# Fitting a helical minibinder to a sugar transport protein

The starting design is a 67-residue minibinder that lays its second helix across the target, with its first helix touching the edge of the site. The target is the glucose-specific IIA component of the phosphotransferase system (PTS) from Lactobacillales.

Target sequence: MFSFLKKKKTVLHSPADGQLVPLTKVEDPVFSQGMMGPGIAVLPSSDDIYSPVEGTVTNVFPTKHAIGLKTKDDKDVLLHFGIDTVELKGEGFEVFVDVDDKVQTDTLLARMDRAYLKEHEKADTLMVLFPEEKEFPTVEEKTVKANDELFELD

Starting binder: NKLEEQLEYIIDKMESLIDIIKDFAEHDHDEDEYERILEFIAAELGEIKFMFRAFVKRVLEEIEEQQ

Folding the sequences together gives this model.
Amino acid sequence: MFSFLKKKKTVLHSPADGQLVPLTKVEDPVFSQGMMGPGIAVLPSSDDIYSPVEGTVTNVFPTKHAIGLKTKDDKDVLLHFGIDTVELKGEGFEVFVDVDDKVQTDTLLARMDRAYLKEHEKADTLMVLFPEEKEFPTVEEKTVKANDELFELD
Amino acid sequence: NKLEEQLEYIIDKMESLIDIIKDFAEHDHDEDEYERILEFIAAELGEIKFMFRAFVKRVLEEIEEQQ
Repeated sequence: MFSFLKKKKTVLHSPADGQLVPLTKVEDPVFSQGMMGPGIAVLPSSDDIYSPVEGTVTNVFPTKHAIGLKTKDDKDVLLHFGIDTVELKGEGFEVFVDVDDKVQTDTLLARMDRAYLKEHEKADTLMVLFPEEKEFPTVEEKTVKANDELFELD
Repeated sequence: NKLEEQLEYIIDKMESLIDIIKDFAEHDHDEDEYERILEFIAAELGEIKFMFRAFVKRVLEEIEEQQ
């Protein structure tokens, strides 16, 4: 079997325009205390959400507030739209991909209606989470654009 | 400790979801309401699954660090 062939390493890109912040700055202990693993947060300035990694869609949550991905080197990724947004039960989200779709870092995955979230008092923070990673680069706050390359993961 | 806090949070989420299911079962609902609540439950279980995978990874790391 060819499982020992070099797999393409994961390069993390920003899923949206906005402000990159470390997860520890997110005002929800599920994310800030690493309960879903390490990762990044982006405080978005636009509604379009792109894939943060090259890989395959493994899950589209029925409430459309999160998407699961698998990278080429078999990392599990959860892209989570907002905080407590499962409670919106699909309202405010439009998802353009299905399970088993292959994606690139310039693939539009979803749109999050930030005005709708604000109207319903939900934070629109985007989180990119790696539940099975143990080490993660230090995240420094900065302005980012969708598809900006952030760092490579081992 | 932190691992115990993570586990208790996962358990609390499961218990809250059970309570939601029980409360929903005590009332009449139309078909659209049933569909929406089932989707909500499935999504909550999906999030619990991700938290549990992260928790297990931390437990395994703790065991390795003690060796």

Midway along the binder's second helix, Glu47 hydrogen-bonds to target His65 and His80, while binder Phe50 rests against target Phe61, Leu78 and Pro131. Binder Ala43 sits on target Pro62 and Thr63, and binder Arg53 forms salt bridges with target Asp76 and Glu132.

All structures and binding outcomes here come from computation, not from experiment. Each candidate makes substitutions in the best binder so far, the running best, and is compared with it.

## 1. What do Glu44 to Asp and Glu61 to Ala do?

Prediction: The candidate ranks worse than the starting design. The shorter Asp44 only grazes target Val86, which glutamate lies against. Ala61 still meets target Lys134 but offers it no opposite charge. Either loss could matter, despite a new hydrogen bond from binder Gln6 to the backbone of target Met35.

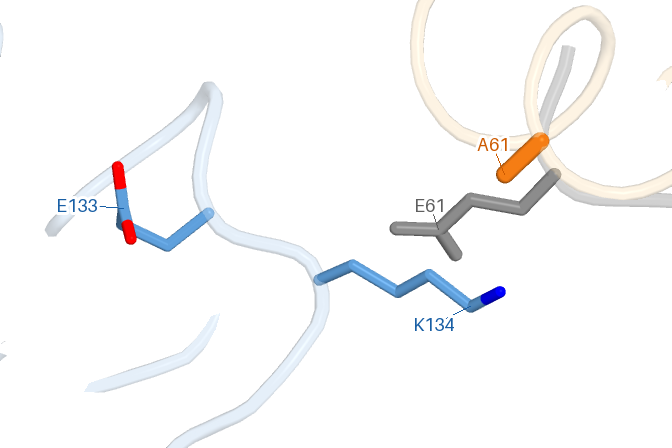
Glu61 to Ala near target Glu133 and Lys134, with the old side chain in gray, the new one in orange and target residues in blue. In every panel, a dashed line is a polar contact in that particular model; some don't hold up in repeat predictions, and the text doesn't count them.

## 2. How do Glu39 to Gly and Ala54 to Phe fare?

Prediction: Predicted affinity is lower. Phe54 extends its reach to target Met35 and Gly37, but binder Phe50 leaves target Phe61, and Gly39 largely gives up target Pro62. The added ring may displace its neighbours, or glycine may loosen the helix.

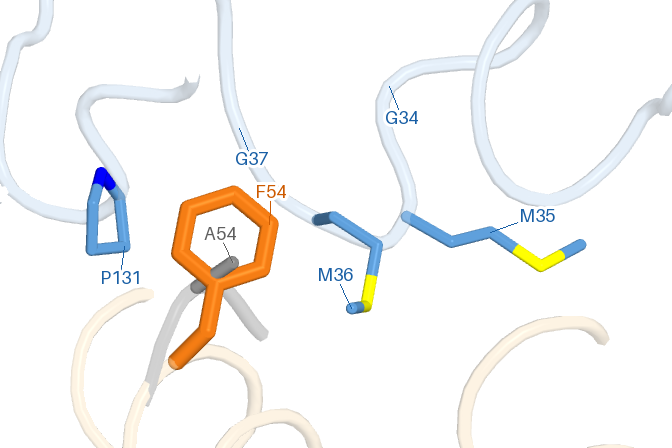
Ala54 to Phe beside target Met35, Met36, Gly37 and Pro131.

## 3. What about Gln6 to Met, Ile18 to Leu and Phe40 to Tyr?

Prediction: Together they are expected to reduce affinity. Met6 settles against target Met35, while Tyr40 keeps target Val86 and Lys89 but loses Glu87. Binder position 18 has no lasting target contact either way. These modest shifts do not clearly explain the drop.

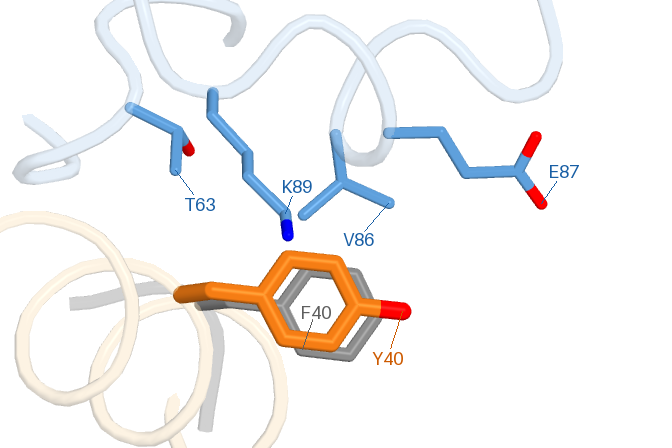
Phe40 to Tyr with target Val86, Glu87 and Lys89.

## 4. What follows from Glu39 to Leu, Glu44 to Asp and Glu47 to Ser?

Prediction: This candidate ranks far worse, and its position on the target is uncertain. The original glutamates touch target Pro62, Val86 and the histidine pair, respectively. Serine is probably too short to bridge target His65 and His80, though the other substitutions may share the cost.

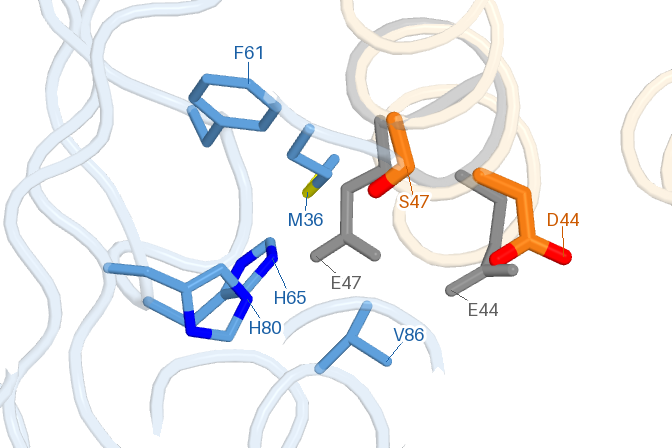
Glu47 to Ser and Glu44 to Asp near target His65, His80 and Val86.

## 5. How do Glu44 to Gln, Phe50 to Asp and Glu61 to Asp compare?

Prediction: The set is predicted to weaken binding. No reliable bound arrangement emerges, so only the old contacts offer clues. Binder Phe50 covers nonpolar target Phe61, Leu78 and Pro131, where a small, charged aspartate would plausibly shed water and get little in return.

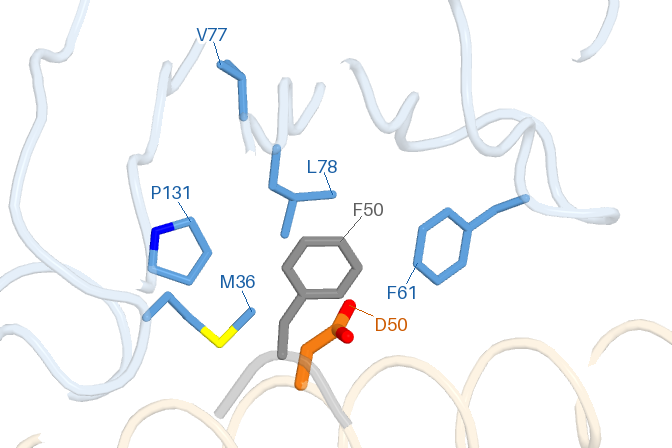
Phe50 to Asp with target Phe61, Leu78 and Pro131.

## 6. What happens with Ala43 to Val and Glu61 to Arg?

Prediction: Predicted affinity is much lower, and the binder cannot be placed with confidence. Valine's branched side chain may crowd target Pro62 and Thr63, where alanine fits. Arg61 could also repel target Lys134, and the two effects cannot be separated here.

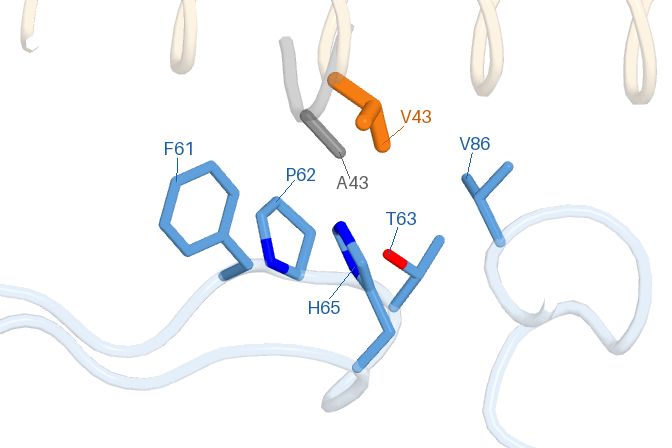
Ala43 to Val beside target Pro62, Thr63 and His65.

## 7. Where do Ala43 to Gln, Met51 to Tyr and Ala54 to Val lead?

Prediction: They are expected to reduce affinity sharply, leaving no dependable model of the complex. All three enlarge side chains already against the target: binder Ala43 at target Pro62 and Thr63, and binder Met51 and Ala54 at target Met36. Overcrowding is a reasonable guess.

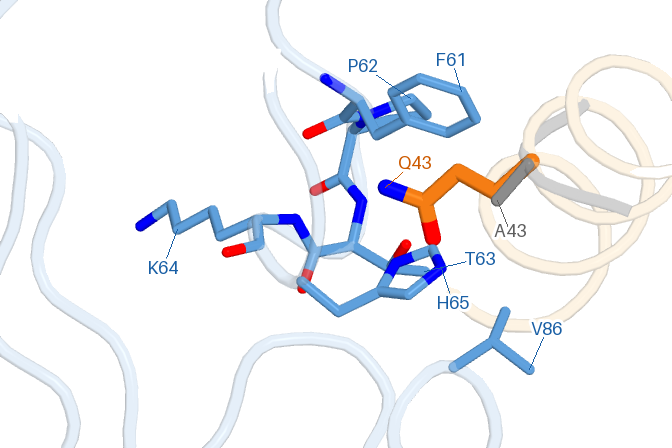
Ala43 to Gln, with the variant laid onto the earlier design's pose, near target Pro62, Thr63 and Lys64.

## 8. What comes of Tyr9 to His, Glu47 to Arg and Glu61 to Gln?

Prediction: The result ranks far worse, with its binding geometry unresolved. Arginine is longer than glutamate, positive and a hydrogen-bond donor, so it probably cannot take over the bonds to target His65 and His80. Changing binder Tyr9, which lies against target Val30 and Met35, may contribute too.

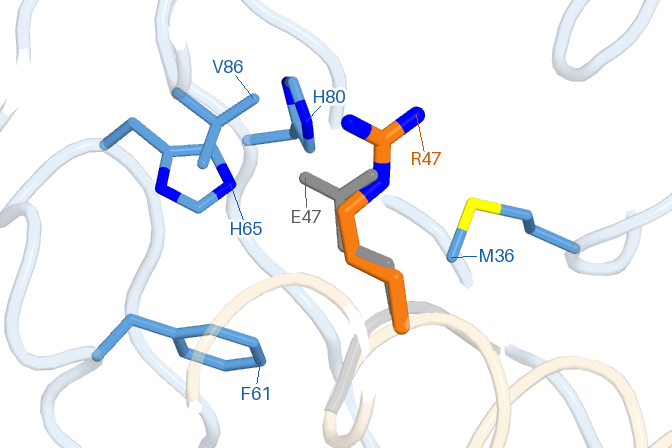
Glu47 to Arg with target Met36, His65 and His80.

## 9. What is the effect of Ala43 to Gly and Glu47 to Lys?

Prediction: The pair is predicted to weaken binding greatly, and the new contacts are too uncertain to read. Lysine again reverses the charge facing the target histidines. Glycine removes the methyl group resting on target Pro62 and Thr63 and may destabilize the helix as well.

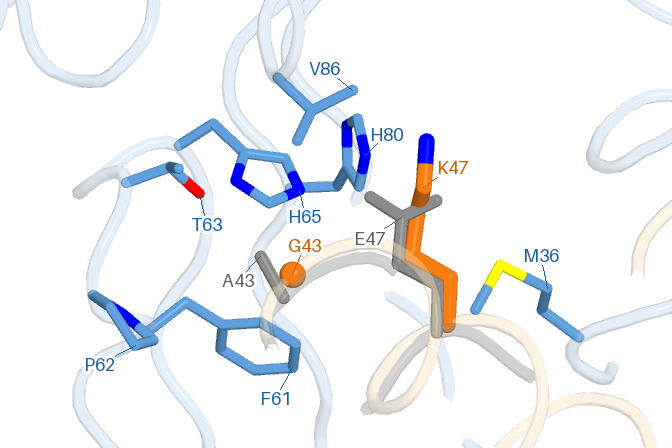
Glu47 to Lys and Ala43 to Gly near target Pro62, Thr63, His65 and His80.

## 10. How do Phe40 to Trp, Ala43 to Val and Glu61 to Phe perform?

Prediction: Predicted affinity is far lower, without a trustworthy placement. Val43 is shared with candidate 6, adding to the suspicion that branching fits poorly beside target Thr63. Still, the larger ring near target Val86 and the lost charge near target Lys134 could also be responsible.

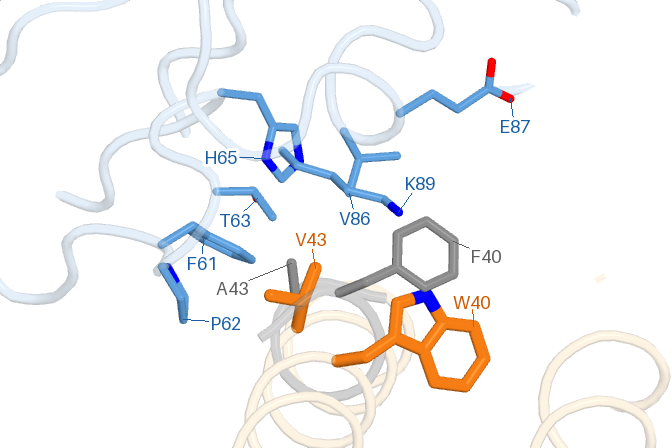
Ala43 to Val and Phe40 to Trp with target Thr63, Val86, Glu87 and Lys89.

## 11. What does Phe50 to Trp do?

Prediction: This substitution is expected to enhance affinity, and the candidate becomes the running best. Trp50 keeps the contacts with target Phe61, Leu78 and Pro131 and adds Asp76 and Val77. As the only substitution, it earns the credit, probably because its broader ring system covers this largely nonpolar patch more fully.

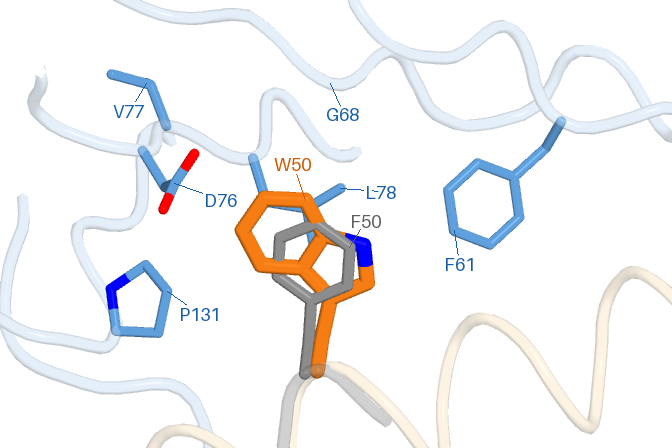
Phe50 to Trp among target Phe61, Asp76, Val77, Leu78 and Pro131.

## 12. What about Glu47 to Gly and Arg58 to Leu?

Prediction: The candidate ranks worse than the Trp50 design. It stays in place, but Gly47 has no side chain to hydrogen-bond with target His65 and His80. Binder position 58 makes no consistent contact in either model, so those missing bonds are the likelier cause.

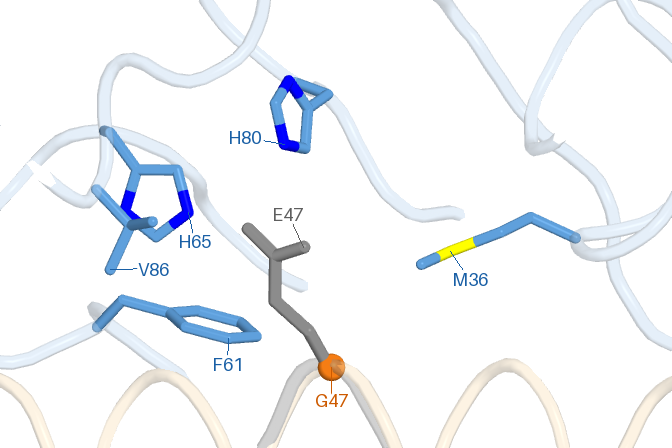
Glu47 to Gly near target Phe61, His65 and His80.

## 13. How do Gly46 to Leu, Glu65 to Arg and Gln66 to Leu fare?

Prediction: Predicted affinity is higher, and all three are carried forward. Leu46 lies against target Phe61, which glycine hardly reaches, and leucine generally favors helices. Binder Arg65 and Leu66 make no persistent target contact. That points toward Leu46, although no candidate tests it alone.

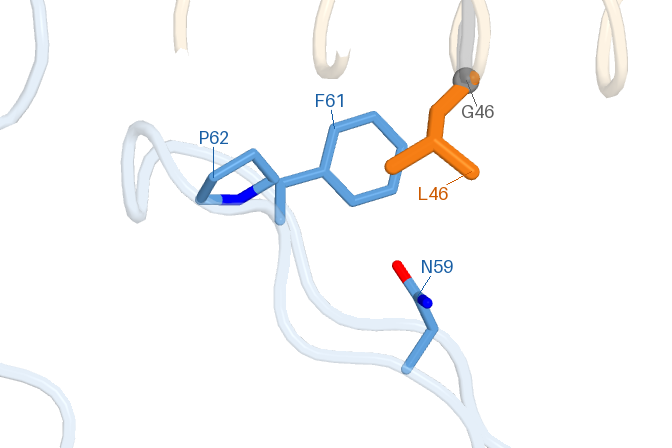
Gly46 to Leu beside target Asn59, Phe61 and Pro62.

## 14. What happens with Ala43 to Ser and Lys57 to Thr?

Prediction: The pair is predicted to strengthen binding and joins the running best. Ser43 stays small while adding hydrogen bonds to the backbone and side chain of target Thr63. Thr57 keeps contact with target Glu132 and also meets Lys134, where removing a positive charge may help. Either substitution could supply the gain.

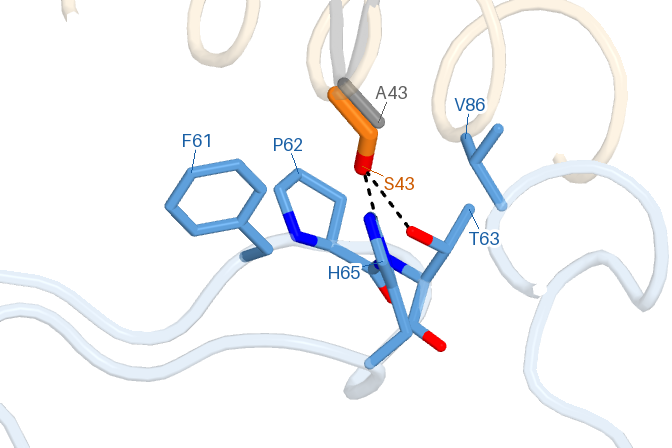
Ala43 to Ser with target Pro62, Thr63 and His65.

## 15. What follows from Ser43 to Asp, Arg53 to Asp and Glu64 to Arg?

Prediction: This combination ranks far worse. Asp53 now faces negative target Asp76 and Glu132, and Arg64 faces positive target Lys134, so salt bridges give way to likely repulsion. Asp43 preserves the hydrogen bonds to target Thr63, but nearby binder Phe40 and Glu44 lose contact with target Val86.

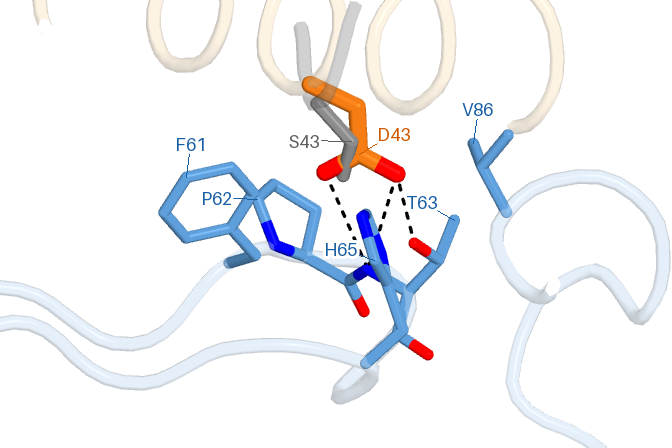
Ser43 to Asp near target Phe61, Pro62, Thr63 and Val86.

## 16. How do Lys2 to Arg, Tyr9 to Ile and Phe40 to Tyr compare?

Prediction: Predicted affinity is about the same, so the running best stands. Ile9 keeps target Met35 but loses Val30, while Tyr40 gains target Glu87. Arg2, like lysine, only brushes target Gln33. These peripheral changes may each matter little, or they may cancel.

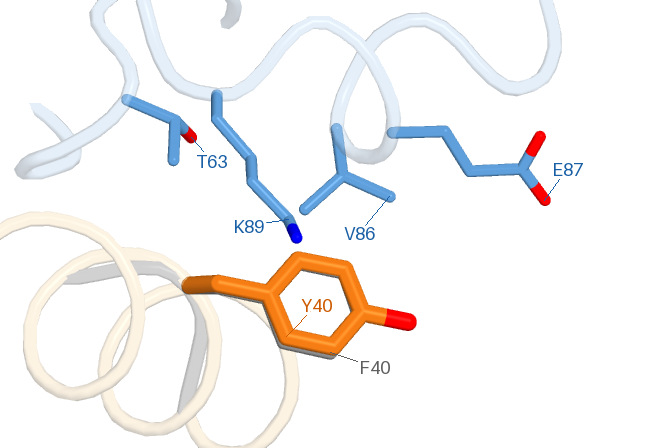
Phe40 to Tyr beside target Val86, Glu87 and Lys89.

## 17. What do Glu44 to Arg, Arg53 to Ile and Ala54 to Phe do?

Prediction: They are expected to reduce affinity greatly. Arg44 still touches target Val86, but Ile53 cannot form the salt bridges to target Asp76 and Glu132. Phe54 spreads across the target loop from Gly34 to Gly37, and binder Glu47 loses its hydrogen bond to target His80. As in candidate 2, bulk at position 54 may disturb contacts further along the helix.

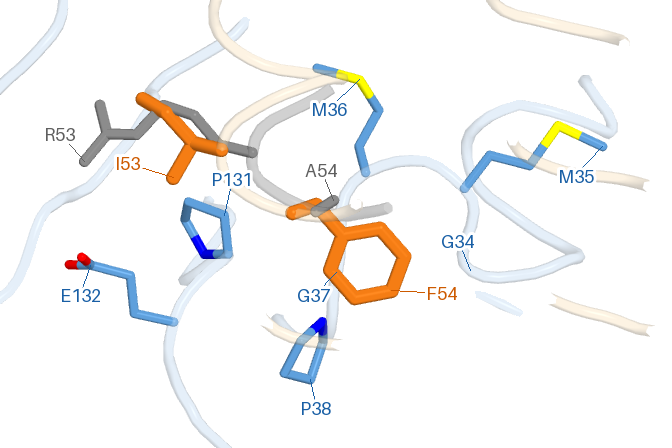
Ala54 to Phe and Arg53 to Ile with target Gly34 through Pro38, Pro131 and Glu132.

## What this target wants from a binder

The best design overall is candidate 14, which ranks far better than the start and has a confidently modelled interface. It carries Ala43 to Ser, Gly46 to Leu, Phe50 to Trp, Lys57 to Thr, Glu65 to Arg and Gln66 to Leu.

Final binder: NKLEEQLEYIIDKMESLIDIIKDFAEHDHDEDEYERILEFIASELLEIKWMFRAFVTRVLEEIERLQ

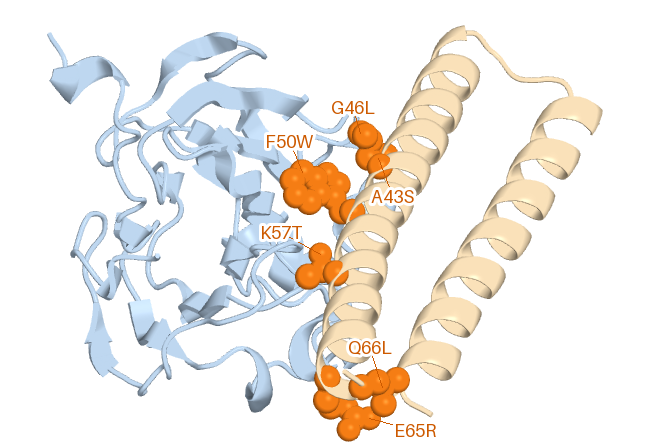
The whole final complex, with the target in pale blue, the binder in pale orange and side chains that differ from the start as orange spheres.

The predictions favor a helix with a large aromatic residue at binder position 50, where tryptophan covers the patch around target Phe61, Leu78 and Pro131. This is the only gain traced to a single substitution. Leucine at binder position 46 appears to extend that nonpolar surface.

Around it, they favor matched polar partners: Glu47 for target His65 and His80, a small hydrogen-bonding Ser43 for target Thr63, and positive Arg53 for target Asp76 and Glu132. The best design also keeps a compact Ala54 against target Met36, and acidic Glu61 and Glu64 near target Lys134.

The predictions disfavor removing or reversing the charges at binder positions 47 and 53, placing aspartate at 50, putting valine or glutamine at 43, and enlarging 54. These warnings are inferred from grouped substitutions, so each is less certain than the preference for Trp50.